Binding this acyl carrier protein from Bacillaceae posed a problem of mixed chemistry. The site, mostly helical, combined exposed leucine, isoleucine and methionine side chains with many glutamates, so a partner had to cover greasy surface while accommodating negative charge close by. The binder was a nanobody (VHH), altered by swaps that a script chose, and each candidate was compared with the current lead, the best design up to that point. All structures and binding outcomes described here were computed, and none was measured.

Target sequence: MNKNIKQKIDEILQEVFEIESVDESLLSRESNATWDSLKHLEIIMAIEEEFDIRFSAIEVTEVMNASDLYKIVEKKLYM

Starting nanobody: QVQLQESGGGLVQAGDSLRLSCAASGRTSGIKAMGWFRQAPGKEREFVAASFSFNLYEDSVKGRFTISRNNAKNTVYLQMNSLKPEDTAVYYCVALSSRTGRSRKGRRYPSYWGQGTQVTVSS

In silico complex, binder last:
Amino acid sequence: MNKNIKQKIDEILQEVFEIESVDESLLSRESNATWDSLKHLEIIMAIEEEFDIRFSAIEVTEVMNASDLYKIVEKKLYM
Amino acid sequence: QVQLQESGGGLVQAGDSLRLSCAASGRTSGIKAMGWFRQAPGKEREFVAASFSFNLYEDSVKGRFTISRNNAKNTVYLQMNSLKPEDTAVYYCVALSSRTGRSRKGRRYPSYWGQGTQVTVSS
Repeated sequence: MNKNIKQKIDEILQEVFEIESVDESLLSRESNATWDSLKHLEIIMAIEEEFDIRFSAIEVTEVMNASDLYKIVEKKLYM
Repeated sequence: QVQLQESGGGLVQAGDSLRLSCAASGRTSGIKAMGWFRQAPGKEREFVAASFSFNLYEDSVKGRFTISRNNAKNTVYLQMNSLKPEDTAVYYCVALSSRTGRSRKGRRYPSYWGQGTQVTVSS
């Protein structure tokens, strides 16, 4: 289950950033200047579509890296 | 496939208000978010506000700027109150719209940009 969520999110991140693999420790808003606000919204919208979920404003501002996305999506699907 | 036309920019004094408008045309049924970025001379383009499932604001404009959207007109507005000289910039409308066609990049929501409208706030 969690592997499927991670895989789908990683595919979205790979598409947005035009990269071949996701390094969770390096792909963050703090360490990756290419993760701007526009890409941030693009990522959120793609994830909402993929999983049929909605992020709150607070959740959108709290996401800082790929790991945050995995956690929030898993929480929304199973809690 | 989406064209954006900004209007409402101008020259004002500090403390004044302006309202920007951006009308979308073309394939508007796929638009999921609309918003505003700005670019001051010698600076990089920065996020200002976006209308999505909820409204998002850059910290320096919270409480002063209000984004709103009329989906029937495919138009987004930016009400700018208590303007400061630091708000001087070219303001760009942006739309994120679902992709169409088979030959597109893998992105689901490519961005479309207007040509910008100048806002100048004198002290």

Residues were numbered sequentially along each chain rather than by an antibody scheme. All swaps were in the binder, and target residues are identified as such.

In the starting model, framework residues F37, F47 and W113 lay against target S37 and L38. CDR2 covered target L41, I44, M45 and the stretch from S56 to V60. CDR3 shared the nonpolar patch and extended R107 and R108 toward the target's glutamates.

## Candidate 1

F54V+G106T altered two loops. In CDR2, F54 had rested on target S56, A57 and V60, while G106 in CDR3 had only grazed target E15. The modelled interaction got stronger, and this became the current lead. V54 gave up target V60, but T106 lay against target I12 and E15, and binder R108 gained a hydrogen bond to the E15 backbone. Added contact along that helix may have outweighed the lost ring.

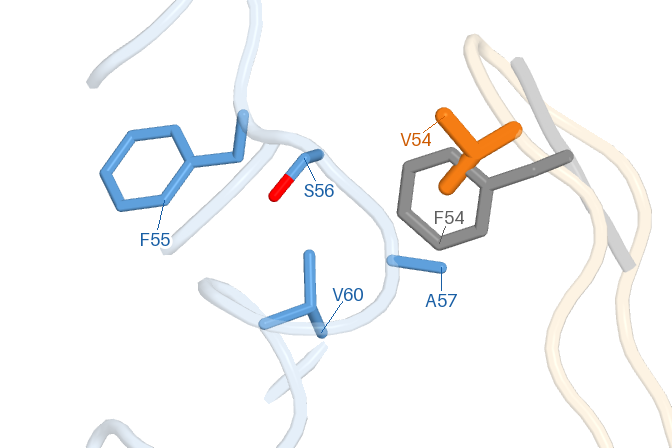
F54V beside target F55, S56, A57 and V60, with the old side chain in gray, the new one in orange and target residues in blue. Each close-up shows one of several predicted models, with close polar atoms joined by dashes; some don't hold up in repeat predictions, and the text doesn't count them.

## Candidate 2

R108K+Y109F changed neighbors in CDR3. R108 had lain along target E15, V16 and E42, bonding to the E15 backbone and forming a salt bridge with E42. Y109 had covered target E42, M45 and A46, with a backbone hydrogen bond to E42. Predicted affinity decreased sharply. K108 held no lasting contact, and F109 touched target M45, A46 and E49 but left E42. Lysine preserved the charge, so arginine's flat, multiply bonding tip may have mattered.

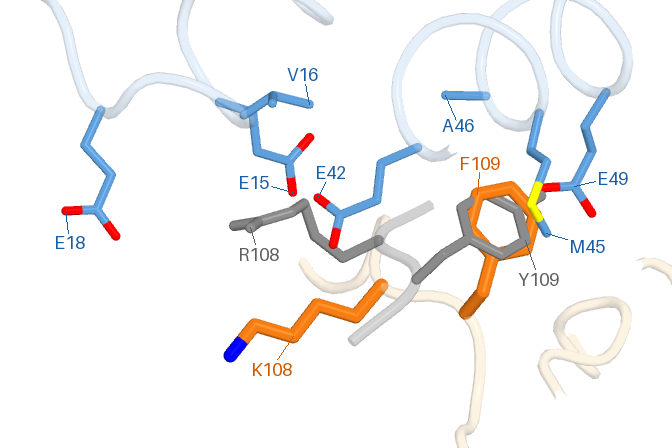
Y109F and R108K with target E15, V16, E18, E42, M45, A46 and E49.

## Candidate 3

In N55T+R108N, one swap fell on a CDR2 residue that merely brushed target A57, the other on the arginine spanning target E15, V16 and E42. This was a poorer predicted binder. T55 remained peripheral, N108 hardly reached either glutamate, and binder Y109 lost its backbone bond to target E42. A short, neutral amide probably could not replace the salt bridge.

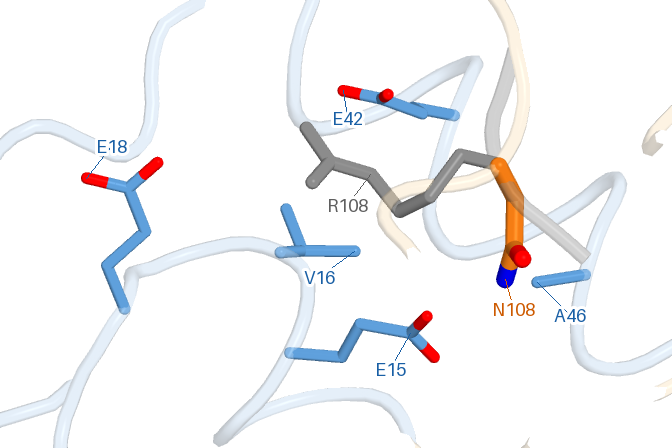
R108N near target E15, V16, E18 and E42.

## Candidate 4

A33L+R107H replaced a CDR1 alanine touching target M45 and a CDR3 arginine that, in the current lead, paired with target E49. The pair was expected to help and was carried forward. L33 reached both target L41 and M45, while binder K32 and F47 gained contact with M45 and L41, respectively. H107 settled against target I12 and E15, hydrogen bonding to E15 through both backbone and side chain. Fuller nonpolar coverage and these bonds plausibly compensated for the lost salt bridge.

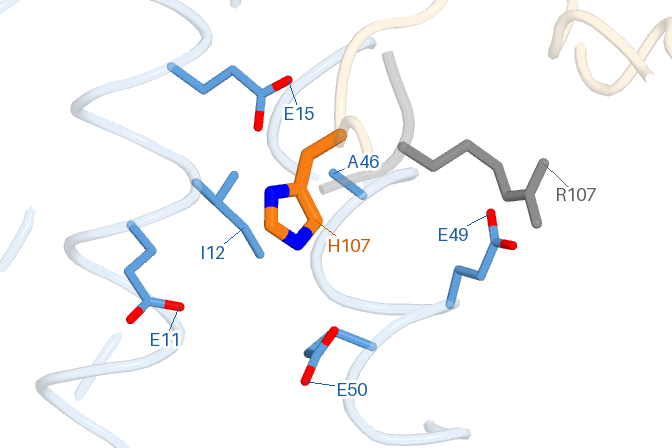
R107H among target E11, I12, E15, E49 and E50.

## Candidate 5

L33P+T106P put prolines where L33 had covered target L41 and M45 and where T106 had hydrogen bonded to target E15. The modelled interaction got much weaker. P33 retained only target M45, and P106 moved to target E18. Proline cannot donate a hydrogen bond and restricts the backbone, which may have disturbed either loop.

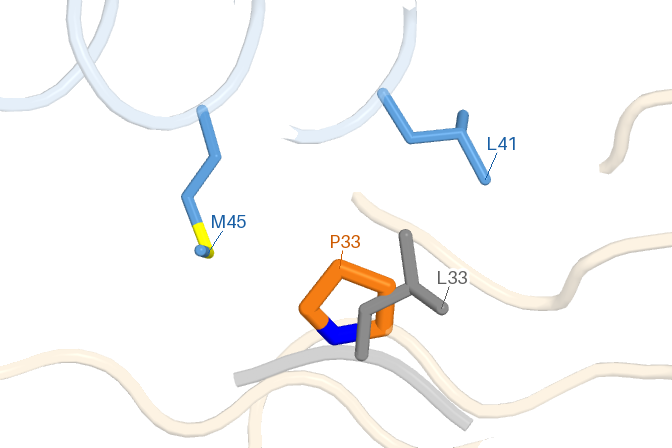
L33P next to target L41 and M45.

## Candidate 6

Next came S53E+Y109M. S53 in CDR2 had hydrogen bonded to target E48 and touched target R54, and Y109 now had a hydrogen bond to target E49 alongside its earlier contacts. The result was a far poorer predicted binder. E53 placed negative charge beside target E48, while M109 kept most of the tyrosine's contacts but not the E49 bond. Charge repulsion and loss of the aromatic ring were both plausible causes.

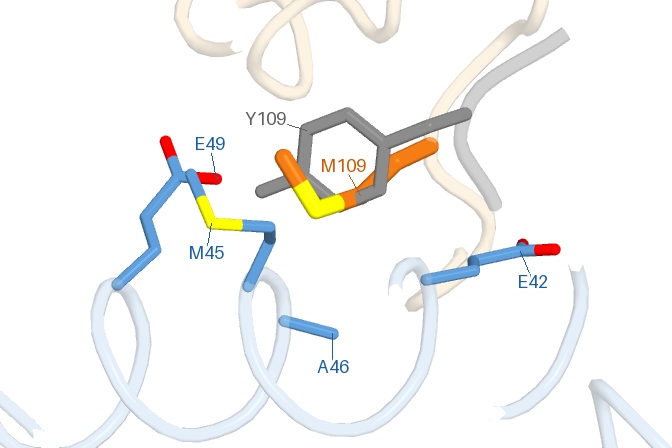
Y109M with target E42, M45, A46 and E49.

## Candidate 7

L33A+R108K involved the leucine over target L41 and M45 and the arginine, which in this lead formed salt bridges with target E18 and E42. Predicted affinity decreased steeply. A33 scarcely met target M45, and K108 kept target E15 and E18 but lost V16 and E42. Both the nonpolar cover and the link to E42 had thinned, and either could have been responsible.

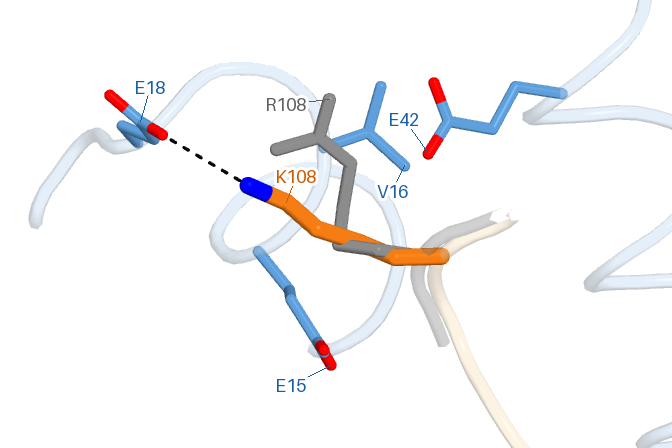
R108K facing target E15, V16, E18 and E42.

## Candidate 8

L33F+Y109K exchanged two residues that shared target M45, with L33 also touching target L41 and Y109 bonding to target E42 and E49. These swaps were expected to hurt considerably. F33 contacted only target L41, and K109 found no stable partner. Despite the acidic surroundings, positive charge was apparently no substitute for a ring lying over target M45 and A46.

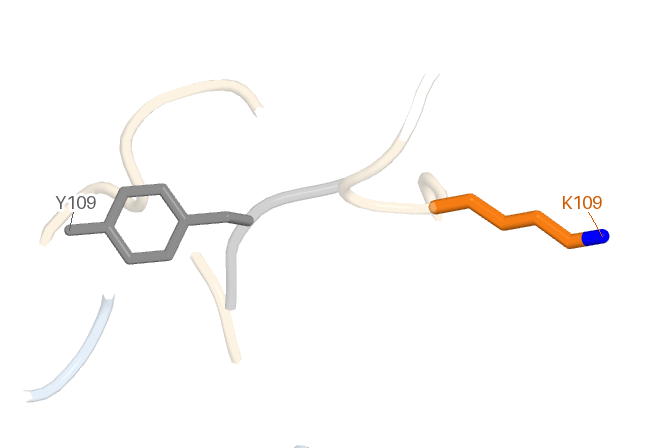
Y109K, with the old binder laid onto the new pose and no target residue near enough to be drawn.

## Candidate 9

L56Y+L96F introduced aromatic rings for two leucines: L56 in CDR2, against target A57 and V60, and L96 in CDR3, against target L38, L41 and M45. Predicted binding was far weaker, and the nanobody could not be placed reliably on the target. Crowding was conceivable, but there were no trustworthy contacts to support that explanation.

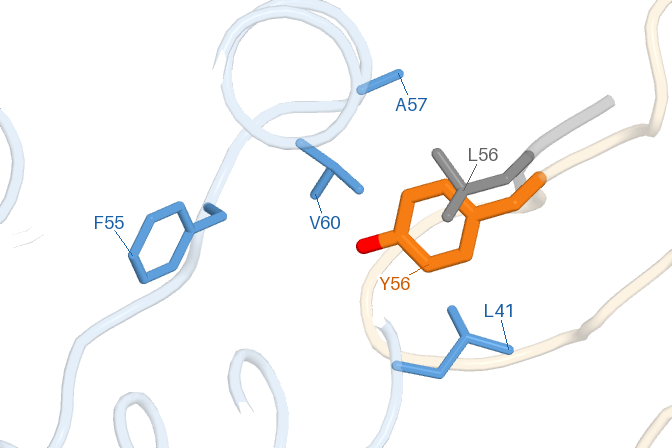
L56Y with target L41, F55, A57 and V60.

## Candidate 10

With A50W+R108Y, the changes fell on a CDR2 alanine at the fringe of target L41 and on the arginine paired with target E18 and E42. The modelled interaction weakened greatly. Its geometry was too uncertain to assign contacts, so neither the added bulk nor the removed charge could be singled out.

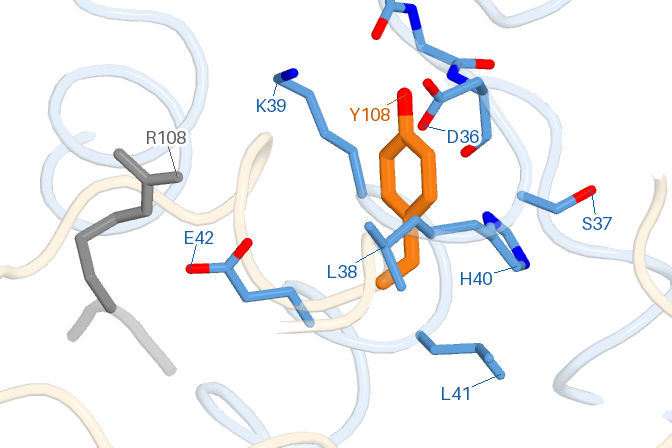
R108Y, with the variant laid onto the earlier design's pose, near target residues T34 through E42.

## Candidate 11

R104I+R108G replaced two CDR3 arginines. R104 had made no persistent target contact, whereas R108 had engaged target E15, V16, E18 and E42. Predicted affinity decreased. I104 was likewise unengaged, G108 only skimmed target E15, and binder L33 and F52 lost target M45. The missing R108 side chain seemed the likelier cause, although reduced positive charge overall could have contributed.

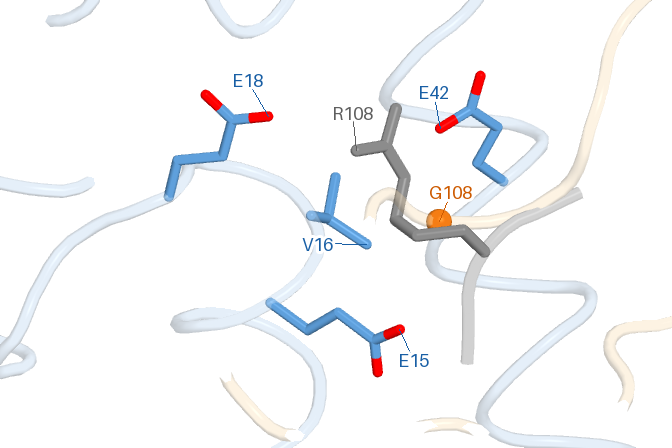
R108G beside target E15, V16, E18 and E42.

## Candidate 12

L33V+N55Q shortened the residue over target L41 and M45 and lengthened the one that glanced off target A57. The combination was expected to hurt. Q55 stayed marginal, and V33 kept target M45 without reaching L41. Binder A50 and F52 picked up target L41 as F47 lost it, a rearrangement that apparently did not make up for leucine's reach.

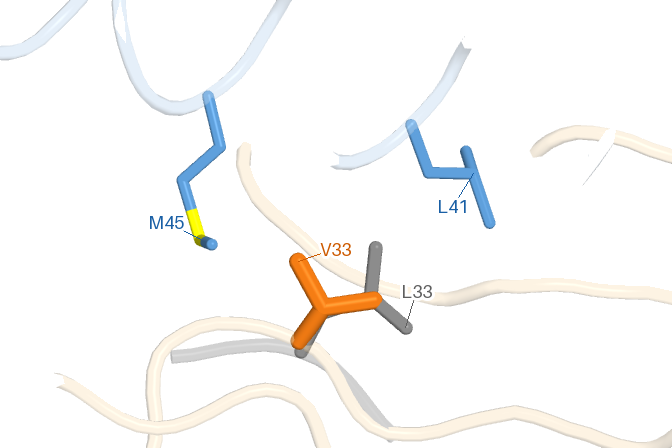
L33V against target L41 and M45.

## Candidate 13

V54Y+L96V changed a valine resting on target S56 and the leucine spanning target L38, L41 and M45. A much poorer predicted binder resulted. Y54 touched target A57 and V60, but V96 retained only target M45, and binder S53 lost its bond to target E48. Valine was probably too short for the patch, though the tyrosine might also have displaced CDR2.

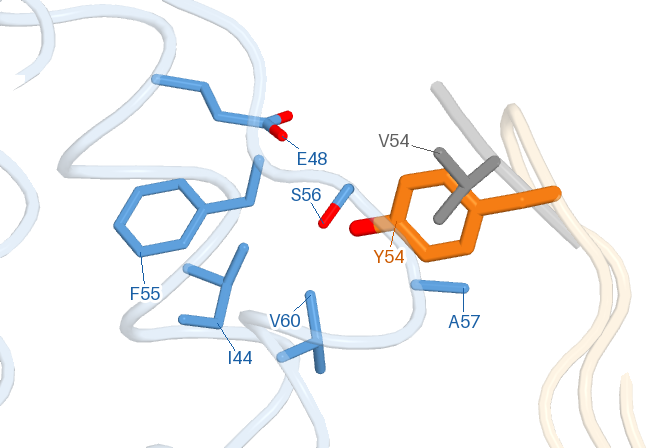
V54Y among target I44, E48, F55, S56, A57 and V60.

## Candidate 14

L96V+R108N combined two earlier swaps, at the leucine over target L38, L41 and M45 and the arginine bridging target E18 and E42. Predicted affinity decreased by a wide margin. V96 again held only target M45, N108 made just a faint contact with target E15, and binder Y109 lost its backbone bond to target E42. CDR3 had seemingly loosened on both nonpolar and acidic surfaces.

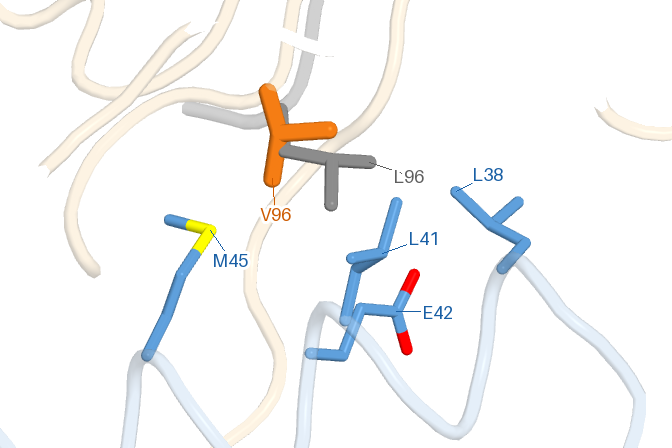
L96V with target L38, L41, E42 and M45.

## Candidate 15

R108D+S111G reversed the charge facing target E18 and E42 and removed a CDR3 serine side chain that had touched target L38. The modelled interaction got weaker. D108 sat near the like charge of target E42, G111 lost steady contact, and Y109's backbone bond disappeared. A new salt bridge from binder R99 to target E50 may have offset part of the cost.

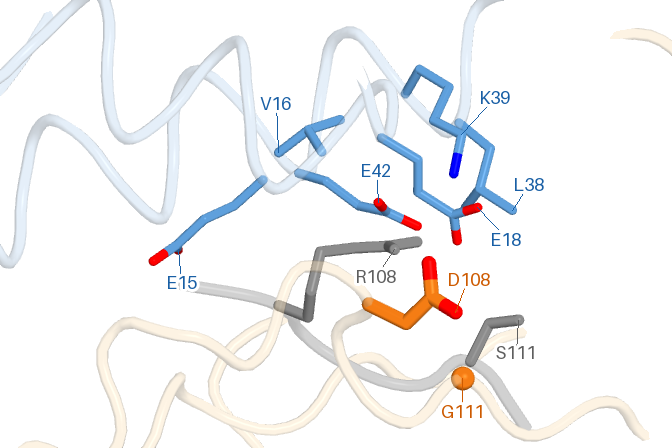
R108D and S111G near target E15, V16, E18, L38, K39 and E42.

## Candidate 16

L56D+L96M revisited the leucines lying on target A57 and V60 and on target L38, L41 and M45, respectively. Predicted affinity was essentially unchanged, and the current lead stayed. D56 still touched target V60, M96 met target E42 and M45, and binder A50 and F52 gained target L41. Methionine's flexible, nonpolar chain may have served adequately, with neighbors covering part of what it left open.

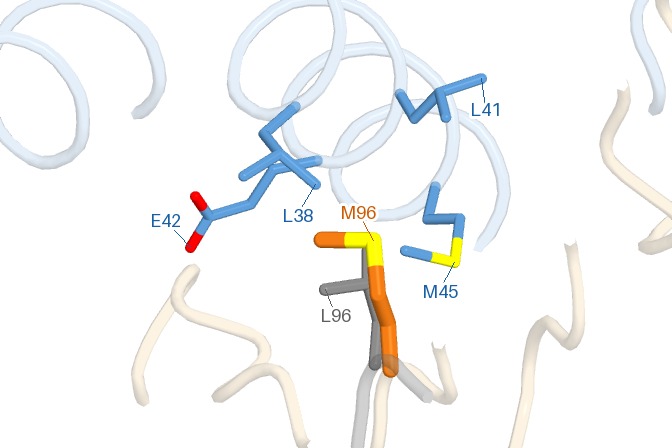
L96M beside target L38, L41, E42 and M45.

## Candidate 17

V94G+S111L altered two CDR3 residues at target L38, which V94 had contacted lightly and S111 more fully. This pair was expected to hurt badly. G94 lost contact and L111 kept it, while binder W113 lost target L38, L96 lost target L41 and F37 lost target S37. The spread of these losses suggested that the adjoining framework face had been unsettled.

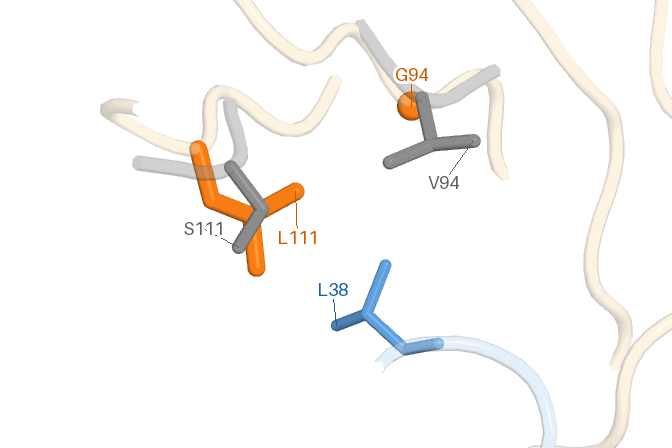
S111L and V94G around target L38.

## Candidate 18

L33K+R108L placed a charge where leucine had covered target L41 and M45, and a hydrocarbon where arginine had paired with target E18 and E42. The modelled interaction was much weaker, with no dependable binding arrangement. Both swaps opposed the local chemistry, but no contacts were available to confirm that reading.

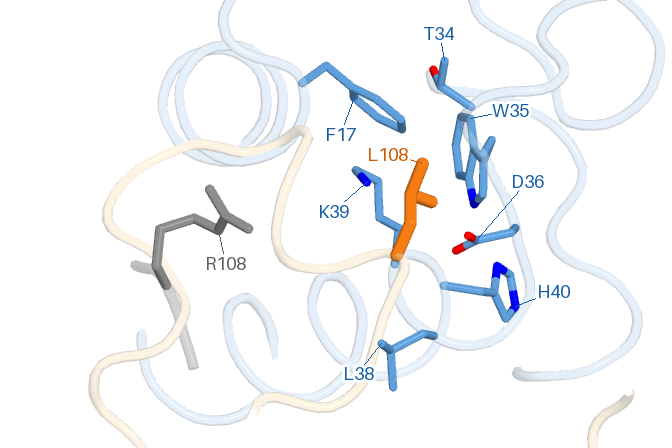
R108L, with the variant laid onto the earlier design's pose, near target F17, W35, D36, L38, K39 and H40.

## Candidate 19

F52W+Y109W enlarged two aromatic residues. F52 in CDR2 had lain on target I44 and M45, and Y109 had covered target E42, M45 and A46 while bonding to E42 and E49. This was a better predicted binder and became the current lead. W52 spanned target L41, M45 and V60 and hydrogen bonded to target E48, a bond that binder S53 gave up. W109 kept the backbone bond to target E42 and lay across M45, A46 and E49. Although binder L96 lost target L38 and M45, the broad indole rings probably suited this boundary between nonpolar and acidic surface.

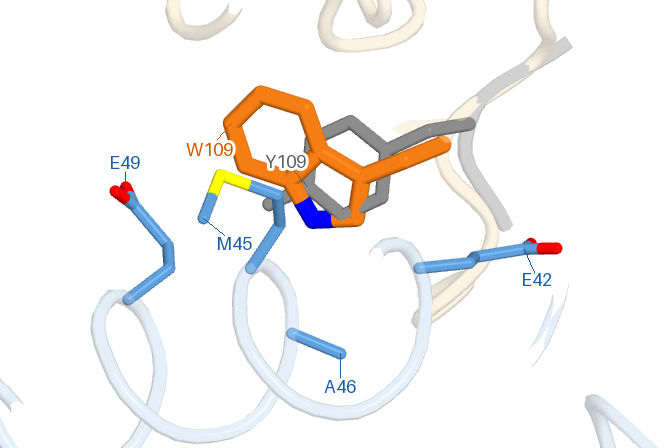
Y109W over target E42, M45, A46 and E49.

## The resulting design

Candidate 19 was the best overall, a far better predicted binder than the starting nanobody, with a confidently modelled interface. It carried A33L+F52W+F54V+G106T+R107H+Y109W. Because these swaps arrived in pairs, their individual contributions remained unresolved.

Final nanobody: QVQLQESGGGLVQAGDSLRLSCAASGRTSGIKLMGWFRQAPGKEREFVAASWSVNLYEDSVKGRFTISRNNAKNTVYLQMNSLKPEDTAVYYCVALSSRTGRSRKTHRWPSYWGQGTQVTVSS

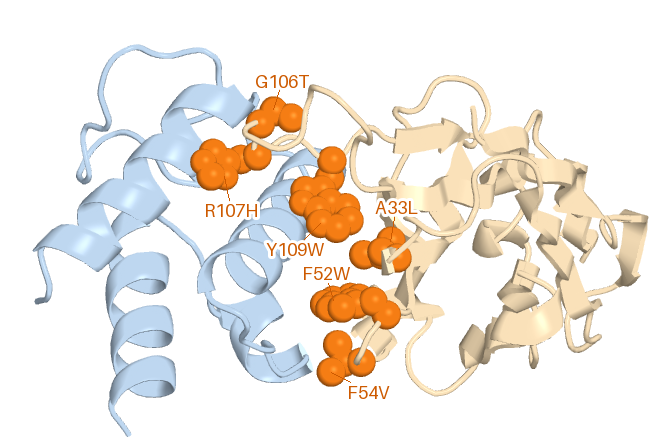
The whole final complex, with the target in pale blue, the binder in pale orange and side chains that differ from the start as orange spheres.

## What the predictions favored

The predictions favored close nonpolar coverage of target L38, L41 and M45. Leucine at binder position 33 reached both L41 and M45, and position 96 suited leucine or, in one pairing, methionine. Tryptophans at 52 and 109 covered M45 while meeting target E48 and E42, respectively. Binder F37, F47, S111 and W113 enclosed the end of the patch at target S37 and L38, and V54 and L56 covered the edge around target A57.

On the acidic side, the favored arrangement was R108 lying along target E15 and V16 and pairing with E42, supported by hydrogen bonds from binder T106 and H107 to target E15. Every candidate that replaced R108 had lower predicted affinity, even with lysine, although each also carried a second swap.

With the same caveat, the predictions argued against replacing L33, shortening L96 to valine, putting a nonaromatic residue at 109, or placing acidic side chains beside target E42 or E48. Prolines at 33 and 106 and added bulk at 50, 56, 96 or 111 also appeared only in poorer predicted binders. Overall, the models favored side chains sized to cover the nonpolar patch, bordered by hydrogen bond donors and an arginine able to reach the glutamates.